# Side-chain swaps in a minibinder against a bacterial lipoprotein

A loop glycine, with no side chain to screen its backbone, marks one end of the binding site on this bacterial lipoprotein. Beyond it lie helices bearing both hydrophobic and charged residues. The binder is a 93-residue helical protein. All structures and binding changes described here are computed, not measured.

Target sequence: MSKMNLRRAAPVIFAFLTFFALASCSQTGVKDASSLRGGETRPTLSPLNYTGVTALAYQAARDIPEVLDSLYCYCDCAKHSGHKSLLSCYVDEHAVHCDICIDEALMAYDLHRQGKDAVAIREAVDARFARASH

Starting binder sequence: FDRYYREYYKYYSRYFKKFRNVDILFDILLNLAREYLKQQAKKNPSSTKVIKLKIIIRMIKIIERLARRSGNEKRFFRRFLRLDRRLARIIKQ

Each variant is compared with its parent, the best design up to that point, and its swaps are discarded unless they are said to be kept. Swaps always name binder residues. They come in groups, so any credit or blame for a single one is an inference.

## The first two helices and the target's aspartates

Ile24Thr/Leu25His is computed to be unfavorable. In helix 2, Thr24 adds a hydrogen bond to target Asp110, which isoleucine only lay against, and reaches target Tyr109 and Arg113. His25, like the leucine, only grazes target Leu56. Elsewhere, binder Tyr8 loses its bond to the backbone of target Gly52 and binder Phe80 leaves target Leu56, which may outweigh the gains.

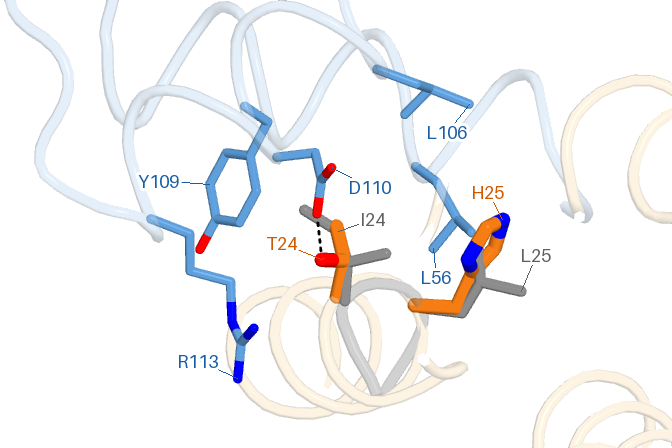
Ile24Thr/Leu25His near target Leu56, Tyr109, Asp110 and Arg113, with old side chains in gray, new ones in orange and target residues in blue. These views use one predicted model apiece and draw its polar contacts as dashes; the discussion ignores those that don't recur across predictions.

Tyr4Leu/Arg14Gln/Asn21Gly is computed to be strongly unfavorable, with no reliable binding arrangement. In the parent, Tyr4 covers target Gly52, Arg14 forms a salt bridge with target Asp103, and Asn21 hydrogen-bonds to target Asp110. Removing a ring, a charge and an amide together plausibly loosens widely separated parts of the interface.

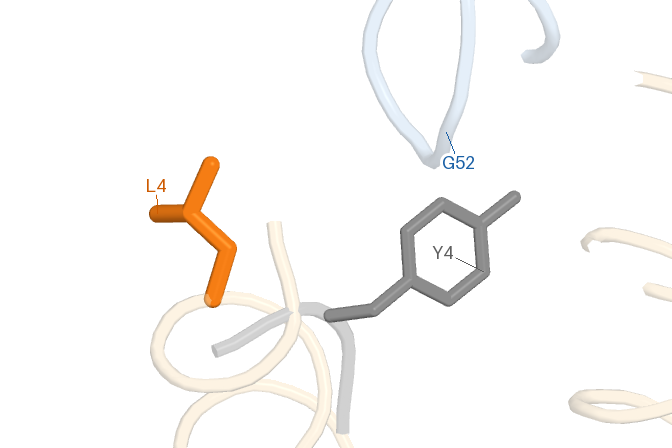
Tyr4Leu, placed on the parent's pose, beside target Gly52.

For Tyr11Arg/Asp84Glu, the computed change is also very unfavorable. Tyr11, in helix 1, lies against target Val53, Asp99, Ile102 and Asp103. Arginine keeps Val53 and turns a hydrogen bond with Asp99 into a salt bridge, but gives up the rest. Glu84 reaches from helix 4 to bond with the backbone of target Gly52, while binder Tyr8 loses its own bond there, so the two may compete.

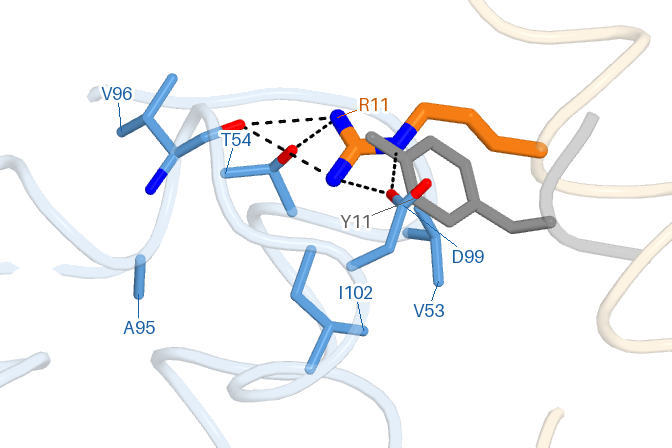
Tyr11Arg among target Val53, Asp99 and Ile102, with the parent laid onto the variant's pose.

Arg14Ala/Tyr15Trp/Tyr36Gln is computed to be markedly unfavorable. Trp15 gains contact with target Leu106, and Gln36 still rests on target Leu48. Ala14, however, forfeits the salt bridge to target Asp103 and a backbone hydrogen bond with target Arg128. Losing a positive charge beside this acidic surface is a likely cost.

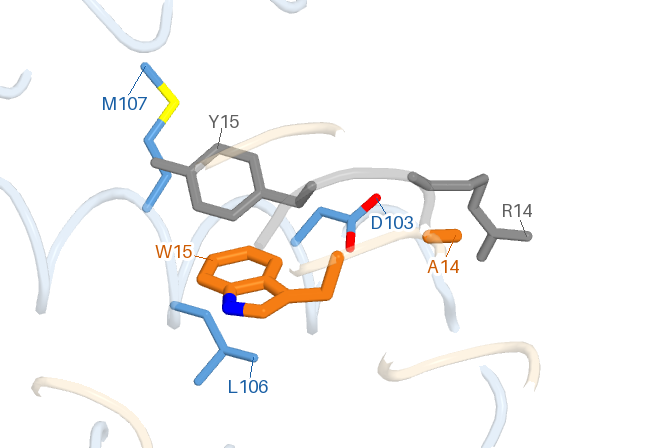
Tyr15Trp and Arg14Ala near target Asp103 and Leu106, with the parent laid onto the variant's pose.

A large unfavorable change is computed for Tyr11Leu/Asp27Gln. Leu11 still touches target Val53 and Asp99 but cannot hydrogen-bond, and it no longer reaches target Ile102 or Asp103. Gln27 replaces the salt bridge to target Arg113 with a neutral hydrogen bond. Both swaps probably weaken the hold on charged target groups.

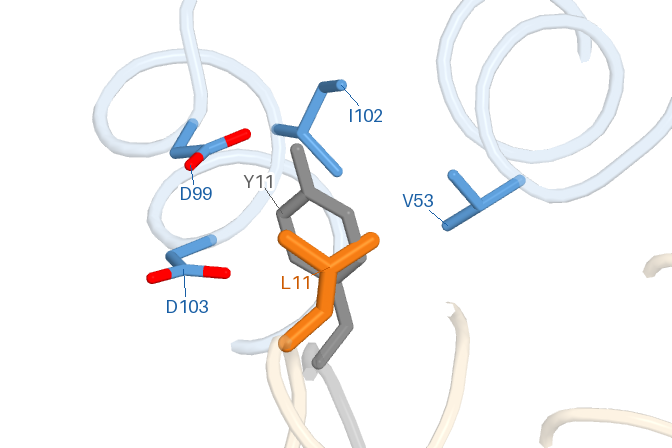
Tyr11Leu with target Val53, Asp99, Ile102 and Asp103.

## The Leu56 patch and its rim

Tyr4His/Phe16Val/Leu29Asp is computed to be highly unfavorable and yields no dependable complex. The original residues rest on target Gly52, Leu106 and Leu56, respectively. The swaps shrink the aromatic side chains and would put a carboxylate against Leu56, where shedding water should be costly.

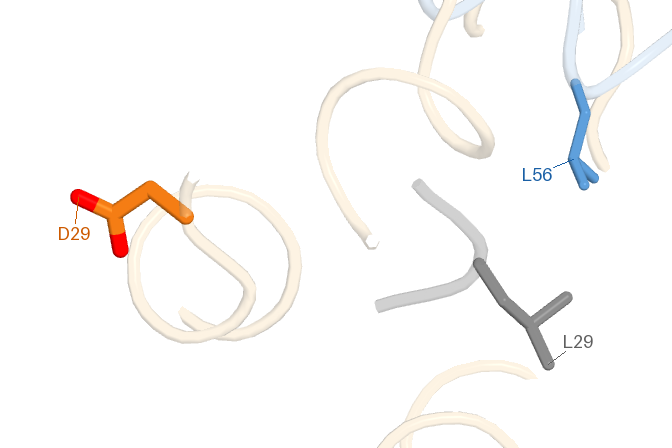
Leu29Asp, placed on the parent's pose, beside target Leu56.

Lys10Asn/Leu29Ile/Ala88Asn is likewise computed to be strongly unfavorable. Asn10 drops the lysine's salt bridge to target Asp99. Ile29, branched closer to its backbone than leucine, only brushes target Leu56, and binder Phe80 loses that residue too. Asn88 gains contact with target Thr51, apparently too little to compensate.

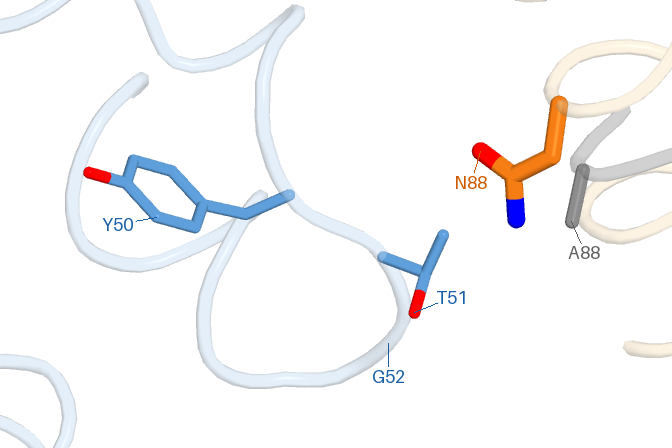
Ala88Asn beside target Tyr50, Thr51 and Gly52.

Tyr15Phe/Glu35Asp is computed to be favorable, and both swaps are kept. Tyr15 only skimmed target Arg128, whereas Phe15, without the hydroxyl, settles on hydrophobic target Leu106. The shorter Asp35 retains the salt bridge to target Arg62 and adds a hydrogen bond to target Gln59, although it sits near the like charge of target Asp63. Binder Leu25 also closes onto target Leu56, suggesting a snugger fit.

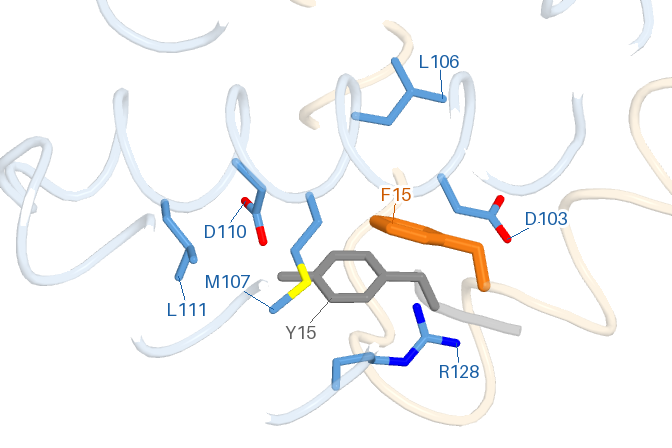
Tyr15Phe near target Asp103, Leu106, Asp110 and Arg128.

Against this new parent, Lys18Ser/Ile28Val is computed to be very unfavorable. Ser18 loses the lysine's contact with target Arg128, though it also removes a pairing of like charges. Val28 touches the same target residues as isoleucine, Leu56, Gln59 and Tyr109, with less bulk. Binder Phe15 and Leu25 lose their target leucines, hinting at looser packing across the patch.

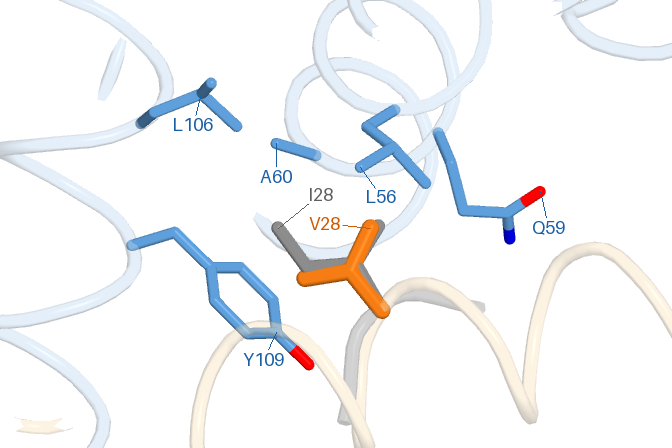
Ile28Val among target Leu56, Gln59 and Tyr109.

## Helix 2 along Tyr109 and Arg113

Lys18Trp/Asp27Gln/Asn31Pro is computed to be sharply unfavorable, and its placement on the target is uncertain. Tryptophan adds bulk where lysine met target Arg128, and glutamine again removes the charge paired with target Arg113. Proline cannot reproduce the hydrogen bonds from Asn31 to target Asp63 and Tyr109, and it probably distorts helix 2.

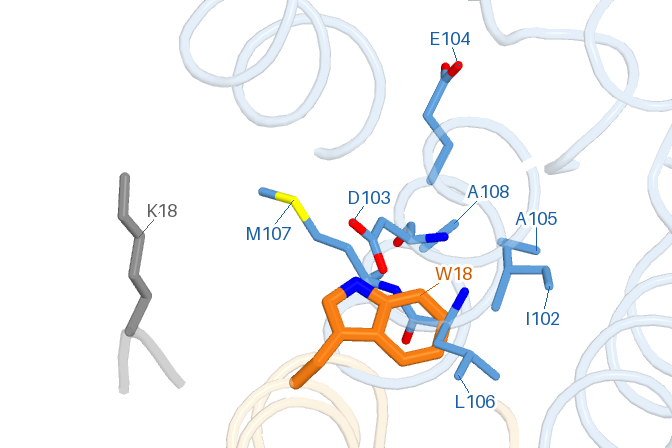
Lys18Trp, placed on the parent's pose, near target Asp103, Leu106 and Met107.

The computed effect of Asn21Lys/Asp27Leu is strongly unfavorable too, again without a trustworthy binding mode. Lysine replaces the asparagine bonded to target Asp110 and might seem suited to that acid. Leucine, though, leaves target Arg113 without its acidic partner, a feature this variant shares with both Asp27Gln variants.

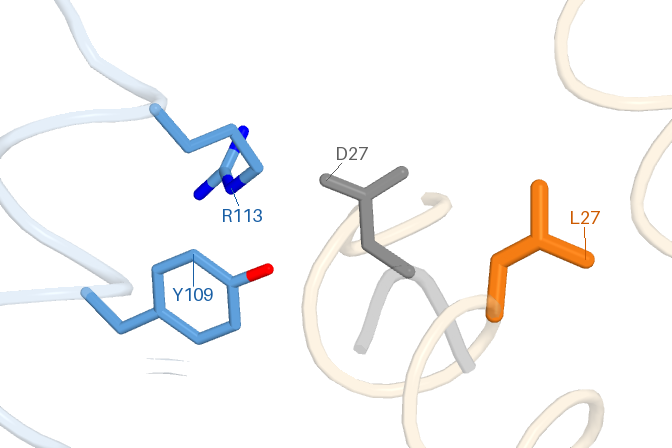
Asp27Leu beside target Tyr109 and Arg113.

## Helix 1 between the glycine loop and Leu106

Tyr8His/Tyr11Arg/Ile24Thr is computed to be favorable and becomes the parent. The smaller His8 keeps contact with target Gly52 and a bond to the Val53 backbone, while binder Tyr12 now bonds to the backbone of both. Arg11 preserves packing on target Val53 and Ile102, adding a salt bridge to Asp99 and a bond to the Val96 backbone. Thr24 again hydrogen-bonds to target Asp110.

Tyr11Arg and Ile24Thr each appeared earlier in an unfavorable variant, so context matters. Shrinking residue 8 may let helix 1 reseat, but no variant tests that alone.

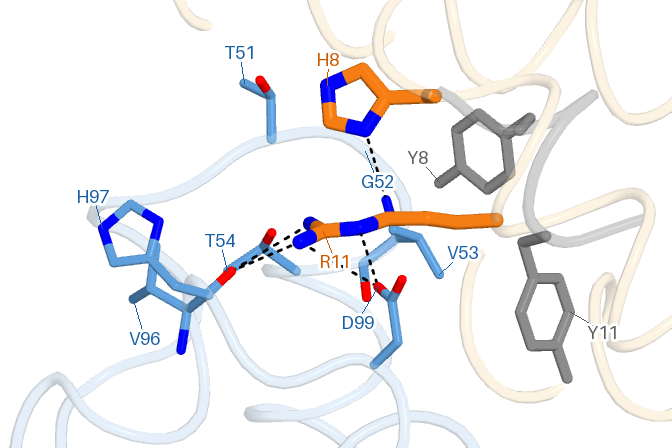
Tyr11Arg and Tyr8His with target Gly52, Val53, Val96 and Asp99.

Lys18Ala/Ala88Asp is computed to be unfavorable. In this parent Lys18 forms a salt bridge with target Asp103, which alanine cannot replace. Asp88 touches target Thr51 as alanine did, bringing a charge without an evident partner, and binder Ile91 loses Thr51.

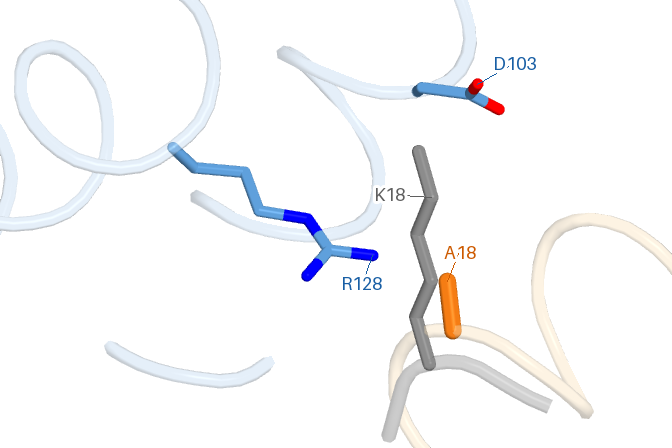
Lys18Ala near target Asp103 and Arg128.

Phe15Leu/Asn21Thr/Asp27Glu is computed to be about neutral, so the parent stands. Leu15 stays on target Leu106 and also meets Val53 and Asp103. Thr21 gives up the hydrogen bond to target Asp110, while Glu27 keeps the salt bridge to target Arg113 and adds a bond to Tyr109. Gains and losses may cancel, and either acid seems acceptable at position 27.

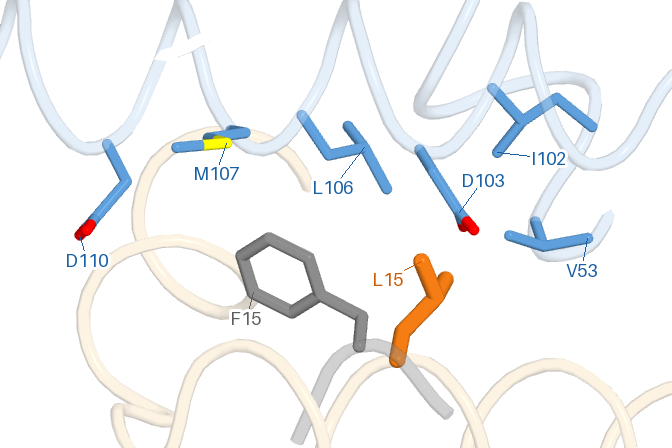
Phe15Leu near target Val53, Asp103 and Leu106.

Tyr4Ile/Phe80Ile/Ile91Leu is computed to be heavily unfavorable. The parent's residues touch target Gly52, Leu56 and Thr51, respectively, and none of the replacements holds a steady contact. Binder His8 and Tyr12 also lose their bonds to the target backbone. The large rings may be needed to reach the target and keep helix 1 seated on the loop.

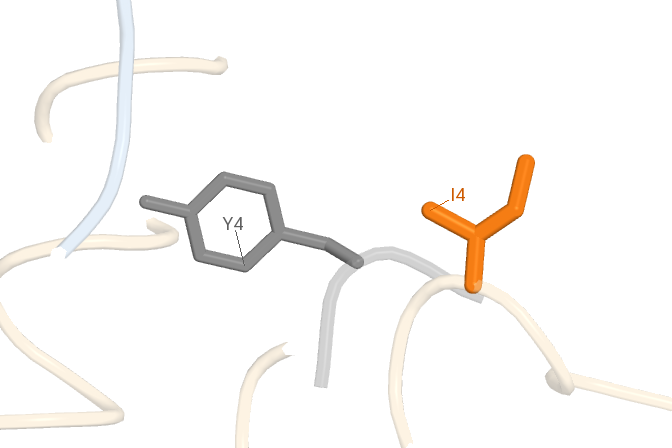
Tyr4Ile, with the parent laid onto the variant's pose and no target residue near enough to draw.

An unfavorable change is computed for Arg11Val/Phe15Val/Ala88Ser. Val11 retains only target Val53, losing Ile102, the Val96 backbone and the salt bridge to Asp99. Val15 still touches target Leu106, and Ser88 gains a bond to the target Gly52 backbone, but binder His8 slips off the loop. As with leucine earlier, a purely aliphatic residue 11 seems to leave the nearby polar groups unserved.

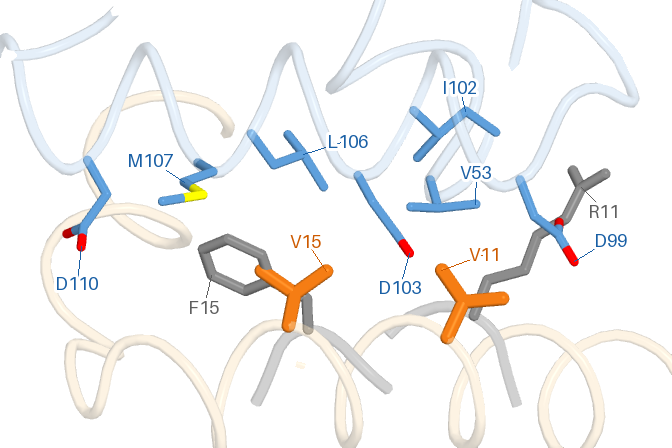
Arg11Val and Phe15Val with target Val53, Asp99, Ile102 and Leu106.

## The polar edges and helix 4

Asn31Phe/Asp84Tyr/Lys92His is computed to be strongly unfavorable, leaving no credible docked structure. Phenylalanine cannot make the asparagine's hydrogen bonds to target Asp63 and Tyr109. Asp84 and Lys92 lie at the fringe, near target Gly52 and Thr51, so position 31 is the likelier cause, although a bulky Tyr84 could also crowd the loop.

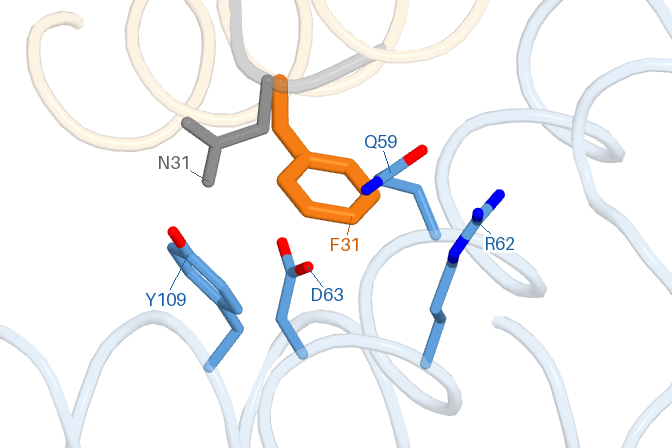
Asn31Phe, placed on the parent's pose, among target Gln59, Arg62, Asp63 and Tyr109.

Phe15Gln/Gln39Glu/Ile91Leu is computed to be favorable, and its swaps are kept. Gln15 still lies on target Leu106 while its amide bonds to target Asp103, which suits a spot where hydrophobic and acidic surfaces meet. Glu39 rests on target Leu48 as glutamine did. Leu91 lets go of target Thr51, which binder Tyr4 and His8 now engage. Binder Asn21 loses its bond to target Asp110, which therefore appears dispensable.

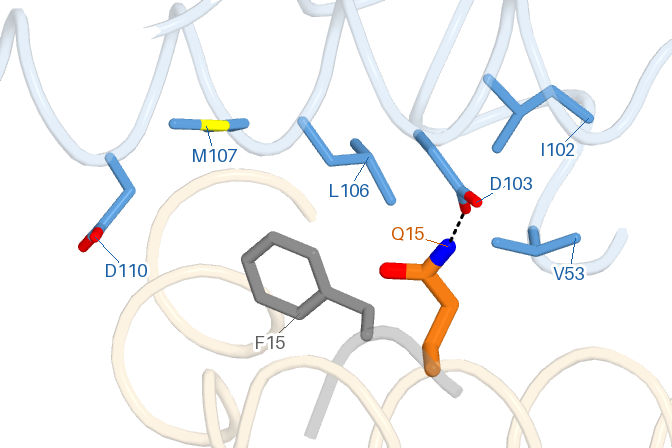
Phe15Gln near target Val53, Asp103 and Leu106.

## The complete interface

This last variant is the best overall. Relative to the start it carries Tyr8His/Tyr11Arg/Tyr15Gln/Ile24Thr/Glu35Asp/Gln39Glu/Ile91Leu, a combination computed to be strongly favorable, and its interface is predicted with confidence.

Final binder sequence: FDRYYREHYKRYSRQFKKFRNVDTLFDILLNLARDYLKEQAKKNPSSTKVIKLKIIIRMIKIIERLARRSGNEKRFFRRFLRLDRRLARILKQ

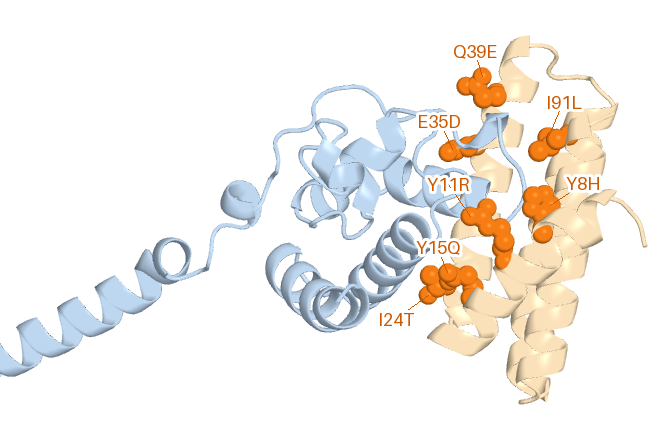
The final complex, with the target in pale blue, the binder in pale orange and side chains that differ from the start as orange spheres.

The predictions favor a hydrophobic center surrounded by matched polar groups. At the target's Thr51–Val53 stretch, they favor rings that can both pack and hydrogen-bond, as binder Tyr4, His8 and Tyr12 do. Target Leu56 is best covered by sizable nonpolar side chains such as binder Leu25, Ile28 and Phe80, with Leu32 and Tyr36 extending the cover to target Pro47 and Leu48.

Target Asp99 and Asp103 call for long basic or hydrogen-bonding side chains, supplied by binder Arg11, Arg14, Gln15 and Lys18. Along helix 2, the favored pattern is threonine at 24 for target Asp110, an acid at 27 for target Arg113, asparagine at 31 for target Asp63 and Tyr109, and an acid at 35 for target Arg62.

The predictions argue against replacing binder Tyr4, neutralizing positions 14, 18 or 27, making position 11 aliphatic, putting proline or a bulky ring at 31, or setting a charge against target Leu56. These preferences come from grouped swaps, and the same swap can appear in both favorable and unfavorable company.